User: The target is bacterial dihydrofolate reductase.

Target sequence: MTEPFLDIVVAMAENGIIGRDGDMPWHLSTDLKHFKALTLGRPMVMGRKTFEAIGKPLPGRETLVVSRDPAFAPDGVTVLSDLDAALEAARASAVAKGVPSFVVAGGGVLYAATIERADRLFVTRVAAAPEGDTRFPPIDPARWELTASEPMVRGPRDSADATFETWTRRR

Starting minibinder: MTREERAAEFLAAFRAHMEANGDARDMTKEVYHIFQDGWDEFSDLMDDEDIFMVGKALRSYRRYAREQGIPL

The two are predicted to dock like this:
């Protein structure tokens, strides 16, 4: 098994917005299934606000949360005060489990801090341009190649159209 | 009734309530505690969509209650 990939998984609007007040401005049930398919069985790193927006560790994913608050110790979660420590713990766990990747799942501070280290970006591009306070960093086409793009098949509980994109780091 | 059957009943009741009301701010404190109890008891049996759906409603009501000075 080669070194596991560091994958970023994110849903963002066409204008780069990924959240408002710690919440998503859209609801895409079909994207949640896509997210599960990308993350199941993989160690998953997130910030405290992202974890609190979900409310509990997602089944089948080892959850690591970056937080400097020593009192923050929710059940079923590994809390680390340092992003580098969290990424190394996730990588080591992926190796131990024999899985090919570990995941960063947000929020905006973690995306900004990890995009230059990521191997792949799995982007759900939502056909919306909402107002919001959190953006995904620009995906520089000199550093990233769009290697897959397919429309989401919109289901009855999806509030918008979307496209599933895969970006691979240029060598 | 099995735990799994009770979880399914909880989720069906939650969905019916949210469809009829549409907004977490229309939740009463009493309904909030019912949904929080169901979350506490059944969230280990929920799939991702149900976790996101119920979790969002509970978080939205807690935010609303804080803004209104409603103790929980």
């Amino acid at each position: 098994m080669t070194e596991p990939f560091l994958d970023i998984v994110v849903a963002m609007a066409e204008n780069g917005i990924i959240g408002r007040d710690g919440d998503m401005p859209w609801h895409l049930s079909t994207d949640l299934k896509h997210f599960k398919a990308l993350t199941l069985g993989r160690p998953m790193v997130m910030g405290r606000k992202t974890f609190e927006a979900i409310g509990k560790p997602l089944p089948g994913r080892e959850t690591l949360v970056v937080s400097r608050d020593p009192a923050f110790a929710p059940d079923g979660v590994t809390v680390l005060s340092d992003l580098d420590a969290a990424l190394e713990a996730a990588r080591a766990s992926a190796v131990a489990k024999g899985v090919p990747s570990f995941v960063v799942a947000g929020g905006g501070v973690l995306y900004a801090a990890t995009i230059e280290r990521a191997d792949r970006l799995f982007v759900t591009r939502v056909a919306a341009a909402p107002e919001g306070d959190t953006r995904f960093p620009p995906i520089d086409p000199a550093r990233w190649e769009l290697t897959a793009s397919e429309p989401m098949v919109r289901g009855p509980r999806d509030s918008a159209d979307a496209t599933f994109e895969t970006w691979t780091r240029r060598r | 009734m099995t735990r799994e059957e009770r979880a399914a009943e909880f989720l069906a009741a939650f969905r019916a309530h949210m469809e009829a009301n549409g907004d977490a701010r229309d939740m009463t404190k009493e309904v909030y505690h019912i949904f929080q109890d169901g979350w506490d008891e059944f969230s280990d049996l929920m799939d991702d969509e149900d976790i996101f759906m119920v979790g969002k409603a509970l978080r939205s009501y807690r935010r609303y209650a804080r803004e209104q000075g409603i103790p929980l």

Reply: All structures and binding outcomes here are computed predictions, not measurements.

User: Round 1 is Ile51Thr. The binder's Ile51 rests against target Lys56, Leu58 and Pro59. What happens?

Reply: The replacement is predicted to be damaging, and the binder has no reliable placement. Threonine is smaller and more polar, so it probably covers this nonpolar patch poorly.

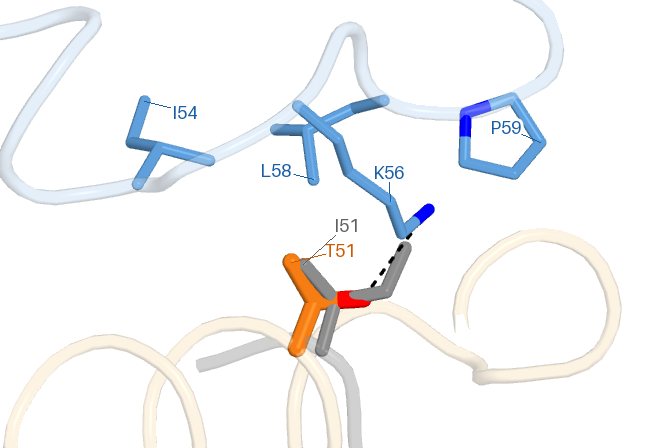
Ile51Thr near target Lys56, Leu58 and Pro59, with the old side chain gray, the new one orange and target residues blue. Dashes in these pictures mark polar contacts in a single prediction; the description keeps to bonds found in a majority of the models.

User: What about Arg15Tyr+Asp48Glu+Glu49Leu? Arg15 lies near the target's like-charged Arg157. Asp48 contacts target Lys36 and Arg61, while Glu49 meets target Ser29, Leu32 and Arg157.

Reply: The modelled interaction gets weaker, leaving the binding position uncertain. Leucine cannot keep Glu49's hydrogen bond or salt bridge, which may outweigh any relief from repulsion, though no replacement is isolated.

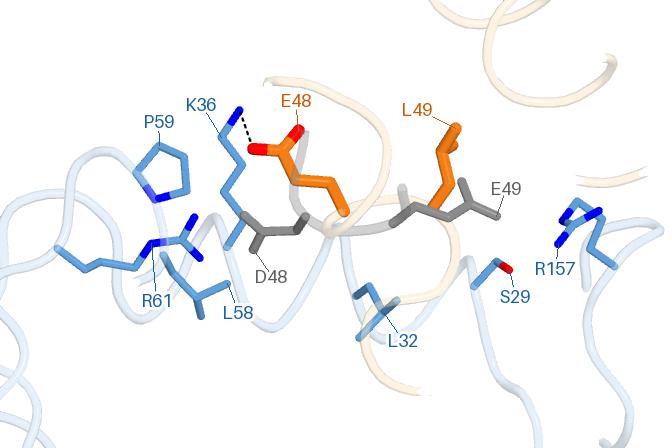
Asp48Glu and Glu49Leu near target Ser29, Arg61 and Arg157.

User: Next is Ile51Val+Phe52Tyr+Arg59Ser. Ile51 covers the patch around target Pro59, Phe52 touches target Leu32, Ile54 and Leu58, and Arg59 bonds to target Asp23 and the Ala53 backbone.

Reply: This is predicted to bind far worse, with no dependable pose. A shorter side chain at 51, a hydroxyl among nonpolar neighbours and the loss of arginine's bonds could all contribute.

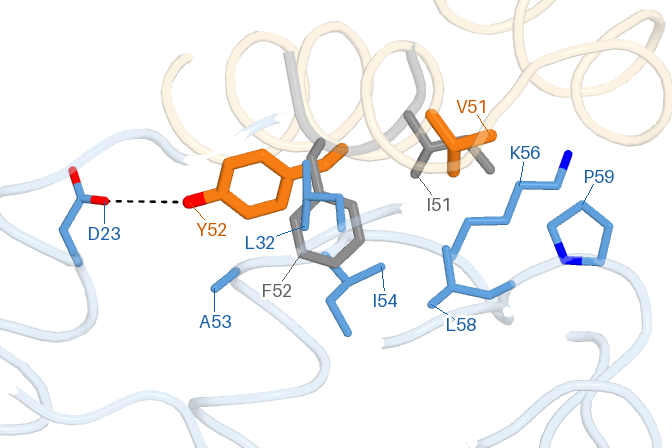
Ile51Val and Phe52Tyr near target Leu32, Ile54 and Leu58.

User: And Ser43Arg? Ser43 touches target Lys56, sharing a hydrogen bond that involves the backbone.

Reply: It is predicted to be harmful, and no clear arrangement emerges. A long, positive side chain probably sits badly beside the target's lysine.

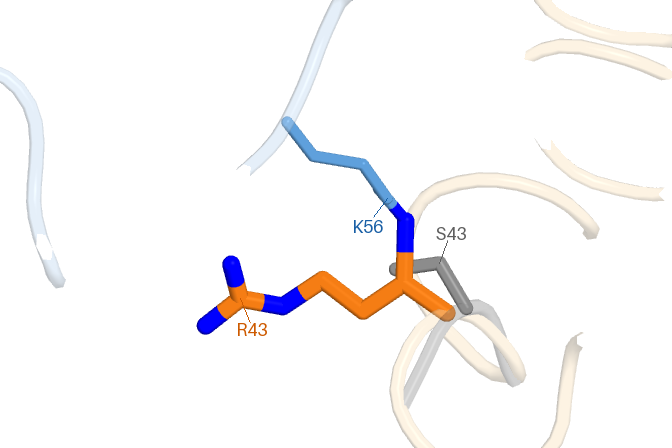
Ser43Arg beside target Lys56.

User: How does Ile51Asp+Phe52Val+Arg59Lys fare? The first two old residues share target Leu58, and Arg59 reaches target Asp23 and Ala53.

Reply: The modelled interface deteriorates sharply, and the binder cannot be placed with confidence. Putting a charge on the nonpolar patch while removing the aromatic ring is a plausible cause, but lysine's share is unknown.

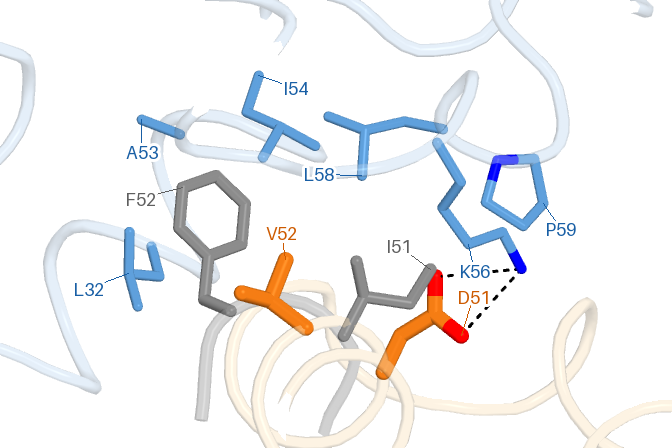
Ile51Asp and Phe52Val near target Leu32, Leu58 and Pro59.

User: Round 6 is Val54Leu. The binder's Val54 has no steady contact with the target.

Reply: This is predicted to bind far better and becomes the parent sequence. Leu54 makes no steady contact either. Elsewhere, Asp40 gains a salt bridge to target Lys56, and Glu49 gains a hydrogen bond and packing with target His27. Arg15 no longer lies near target Arg157, although Asp48 loses target Lys36 and Arg59 loses target Asp23. Leucine may act indirectly, by stabilizing its helix or adjusting the binder's internal packing.

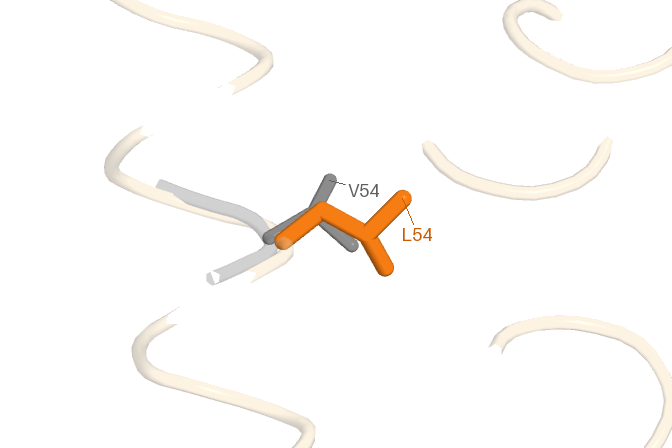
Val54Leu, with no target residue close enough to draw.

User: What of Val31Glu+Asp44Glu+Met53Tyr? Asp44 grazes target Pro59, and the others have no lasting target contact.

Reply: It is predicted to be tolerated, without displacing the parent sequence. The new residues stay just as peripheral. Elsewhere, Phe52 gains target Met24, Asp48 regains target Lys36 and Arg59 regains target Asp23, while Glu49 loses target His27. These shifts may cancel out.

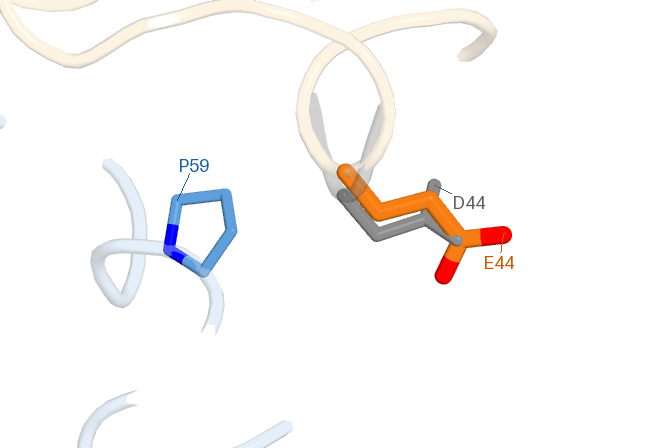
Asp44Glu beside target Pro59.

User: Now Glu49Asp. Glu49 hydrogen-bonds to target His27 and Ser29, touches both along with Leu32, and forms a salt bridge with target Arg157.

Reply: The modelled interaction weakens. Asp49 keeps the hydrogen bonds and salt bridge but stops packing against target His27, while Asp48 picks up target Lys36. Charge alone seems insufficient: glutamate's extra carbon may give a better reach.

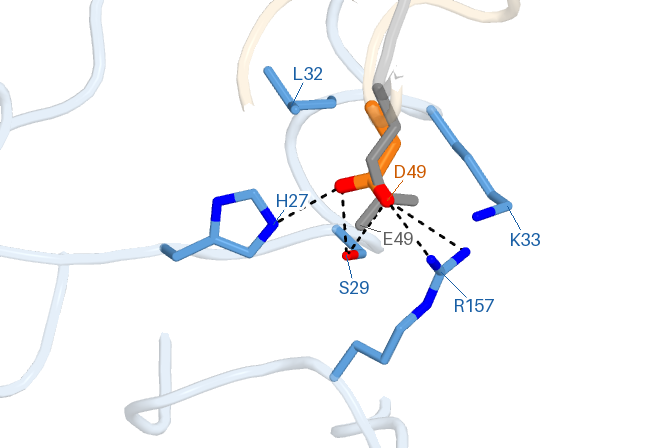
Glu49Asp near target His27, Ser29, Leu32 and Arg157.

User: And Asp48Glu+Glu49Gln+Arg59Ile? Asp48 and Glu49 pair with target Arg61 and Arg157 respectively, and Arg59 bonds to the target's Ala53 backbone.

Reply: The combination is predicted to be very damaging, with no trustworthy pose. It lengthens one acid, neutralizes the other and removes a hydrogen-bond donor, and any of these might matter.

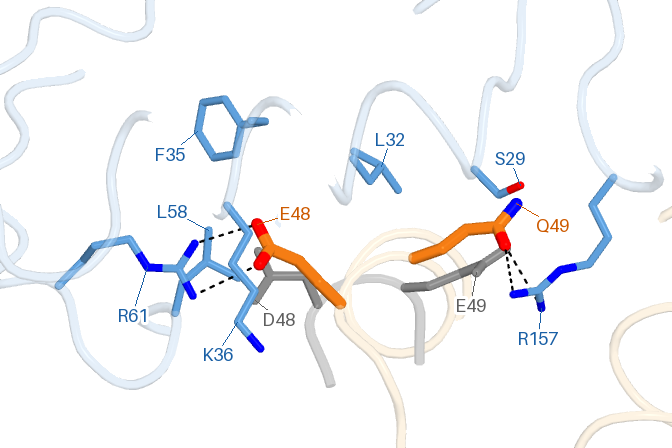
Asp48Glu and Glu49Gln near target Leu32, Arg61 and Arg157.

User: What about Asp48Trp alone? Asp48 lies against target Leu58 and forms a salt bridge with target Arg61.

Reply: The design is predicted to bind much worse, and its position becomes unclear. Tryptophan gives up the salt bridge and probably crowds a site suited to a small acid.

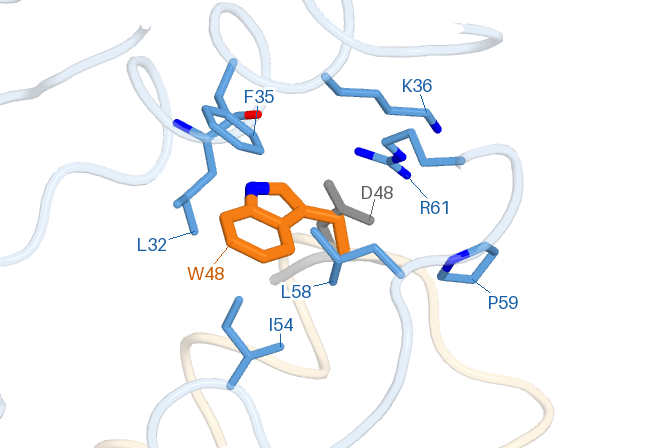
Asp48Trp near target Lys36, Leu58 and Arg61.

User: Round 11 is Asp47Glu+Lys56Leu+Arg59Leu. Asp47 has no steady partner, the binder's Lys56 pairs with target Asp23, and Arg59 contacts target Ala53.

Reply: The modelled interface deteriorates. Glu47 gains a salt bridge to target Lys36, but neither leucine holds a target contact. Losing both positive charges near target Asp23 may cost more than the new bridge supplies.

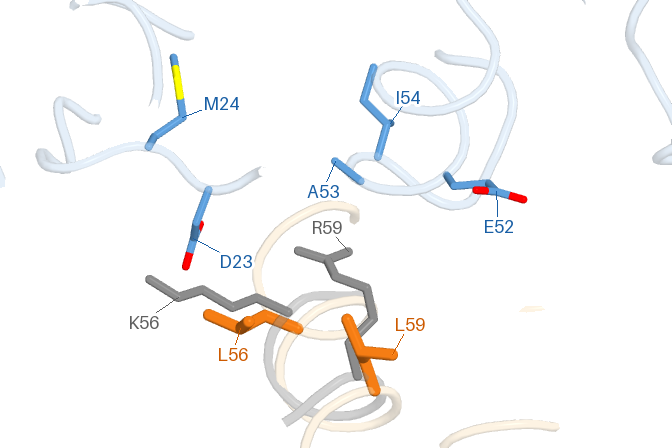
Lys56Leu and Arg59Leu near target Asp23 and Ala53.

User: How about Asp26Leu+Val31Glu+Trp39Phe? Only Trp39 has steady contacts, lying against target Gly55 and Lys56.

Reply: This is predicted to be advantageous, and all three enter the parent sequence. Phe39 keeps the same partners, Leu26 and Glu31 have none, and Arg59 recovers its bridge to target Asp23. The smaller ring may fit better, but the credit cannot be divided.

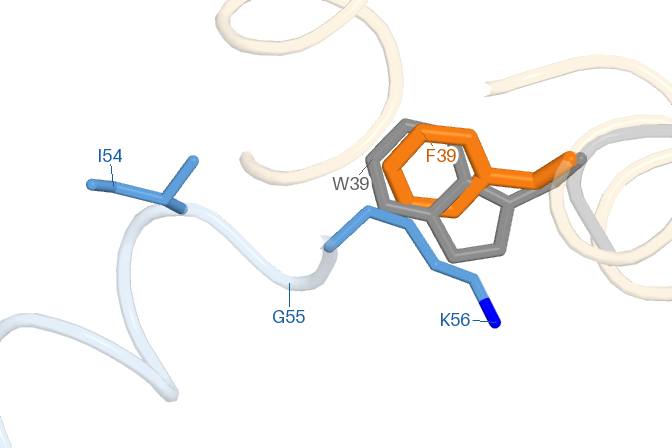
Trp39Phe near target Gly55 and Lys56.

User: Then Ile51Leu? Ile51 now rests on target Leu58 and Pro59.

Reply: It is predicted to bind worse. Leu51 touches the same residues, so the contacts do not explain the loss. Isoleucine's branching may suit the surface more closely.

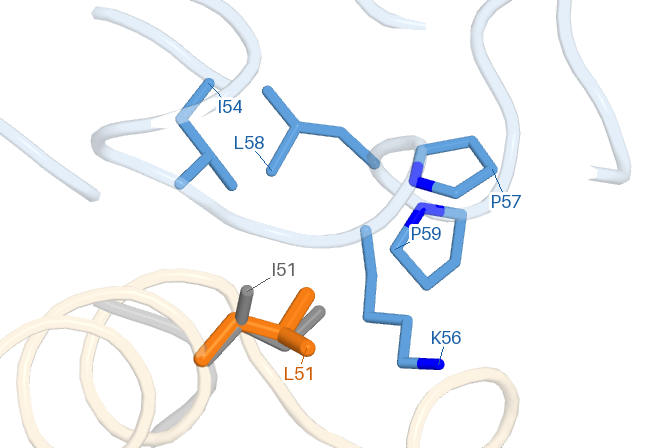
Ile51Leu near target Leu58 and Pro59.

User: And Asp37Arg, where the old residue has no stable target contact?

Reply: The charge reversal is predicted to be harmless, and the parent sequence stands. Arg37 also stays clear of the target, which probably explains the indifference.

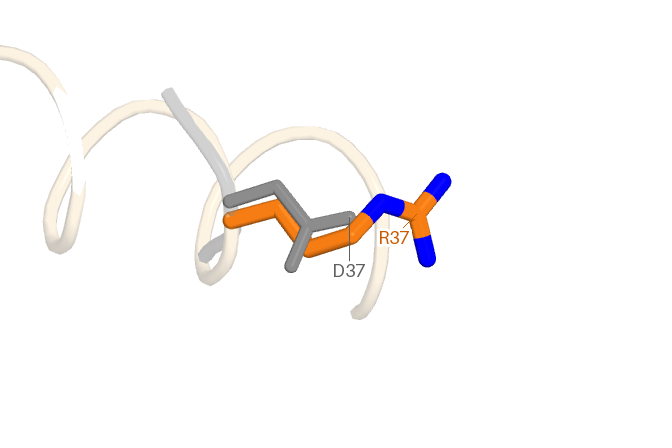
Asp37Arg, with no target residue near enough to show.

User: What does Lys56Arg do? The binder's Lys56 only brushes target Asp23 and Met24.

Reply: The modelled interaction is about unchanged, so lysine stays. Arg56 forms a salt bridge with target Asp23, perhaps adding little because Arg59 already pairs with that acid.

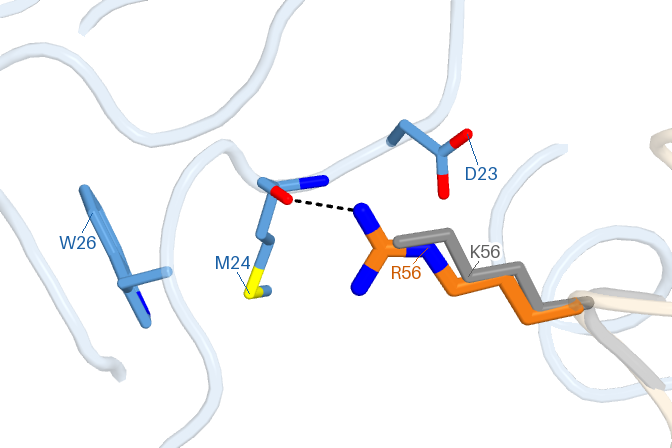
Binder Lys56Arg near target Asp23 and Met24.

User: Next comes Phe39Trp+Asp40Pro+Lys56Ser. Phe39 touches target Gly55 and Lys56, Asp40 pairs with that lysine, and the binder's own Lys56 skims target Asp23 and Met24.

Reply: The modelled interaction gets much weaker. Trp39 keeps the ring's contacts, but Pro40 only grazes target Lys56, Ser56 has no steady partner, and Glu49 loses its hydrogen bond to target His27. Proline removes a salt bridge and may distort the helix, making it a likely but unproven contributor.

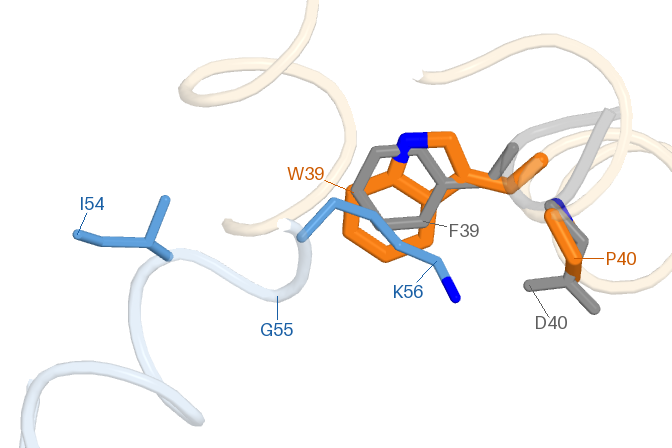
Phe39Trp and Asp40Pro near target Gly55 and Lys56.

User: What about Ser43Val+Lys56Arg+Arg59Met? Ser43 touches target Lys56, binder Lys56 brushes target Asp23 and Met24, and Arg59 bonds to target Asp23 and Ala53.

Reply: These are predicted to be tolerated, but are not carried forward. Val43 still touches target Lys56, Arg56 hydrogen-bonds to the target's Gly22 backbone, and Met59 keeps only the packing on target Ala53. Arg59's bonds thus seem dispensable here, possibly because Arg56 compensates.

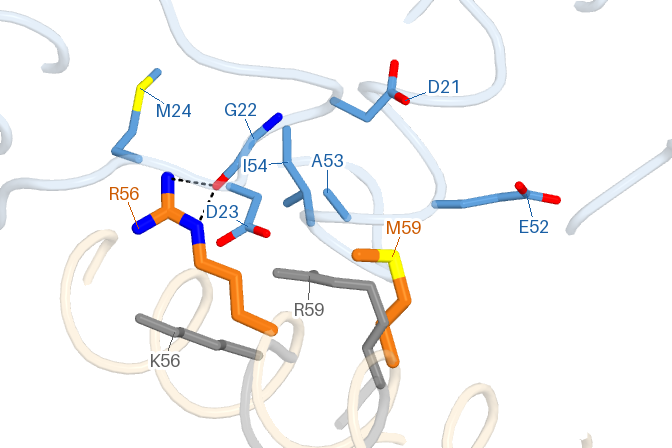
Binder Lys56Arg and Arg59Met near target Gly22, Asp23 and Ala53.

User: And Ala7Lys+His17Trp+Arg63Lys? Arg63 makes faint contact with target Asp21, and the others have no steady partners.

Reply: The modelled interface improves, and this becomes the parent sequence. None of the new residues steadily touches the target, and Glu49 loses its hydrogen bond to target His27, so the contacts do not explain the gain. An effect on the binder's fold is possible.

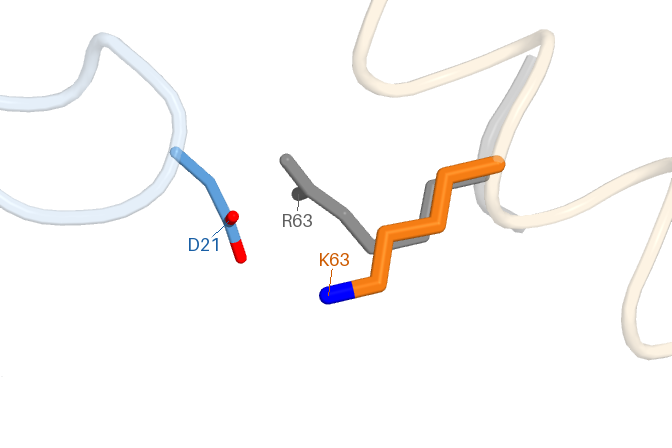
Arg63Lys near target Asp21.

User: Which design is best overall, and what does this target want?

Reply: The best carries Ala7Lys+His17Trp+Asp26Leu+Val31Glu+Trp39Phe+Val54Leu+Arg63Lys. It has a confidently modelled interface and is predicted to bind far better than the start.

Final minibinder: MTREERKAEFLAAFRAWMEANGDARLMTKEEYHIFQDGFDEFSDLMDDEDIFMLGKALRSYRKYAREQGIPL

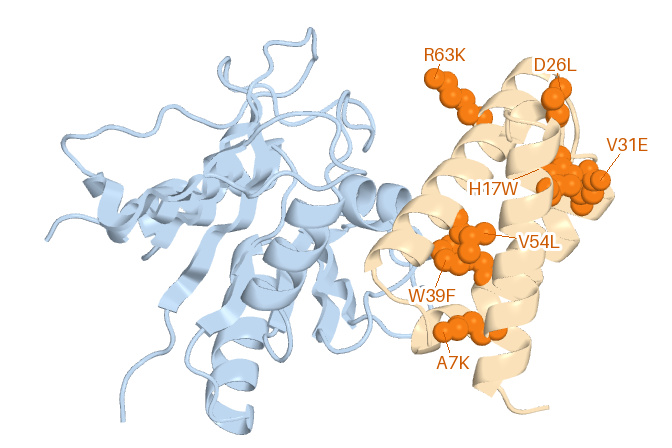
The final complex, with the target pale blue, the binder pale orange and side chains that differ from the start as orange spheres.

The predictions favor a nonpolar centre, with binder Ile51 on target Leu58 and Pro59, and Phe52 on target Leu32, Ile54 and Leu58. Around it they favor acids facing the target's positive residues: Asp48 with Arg61, Glu49 with Arg157 and Asp40 with Lys56. An aromatic ring at binder position 39 and a small residue at 43 also suit the region around target Lys56. Near target Asp23 and Ala53, binder Arg59 works, though methionine is accommodated alongside Val43 and Arg56. Away from the contacts, Leu54 gives the largest predicted gain traceable to one replacement.

The predictions argue against threonine or even leucine at binder position 51, a shorter acid at 49, tryptophan at 48 and arginine at 43. With less certainty, since these come in combinations, they also discourage changing Phe52, putting proline at 40 and removing the positive charges at both 56 and 59.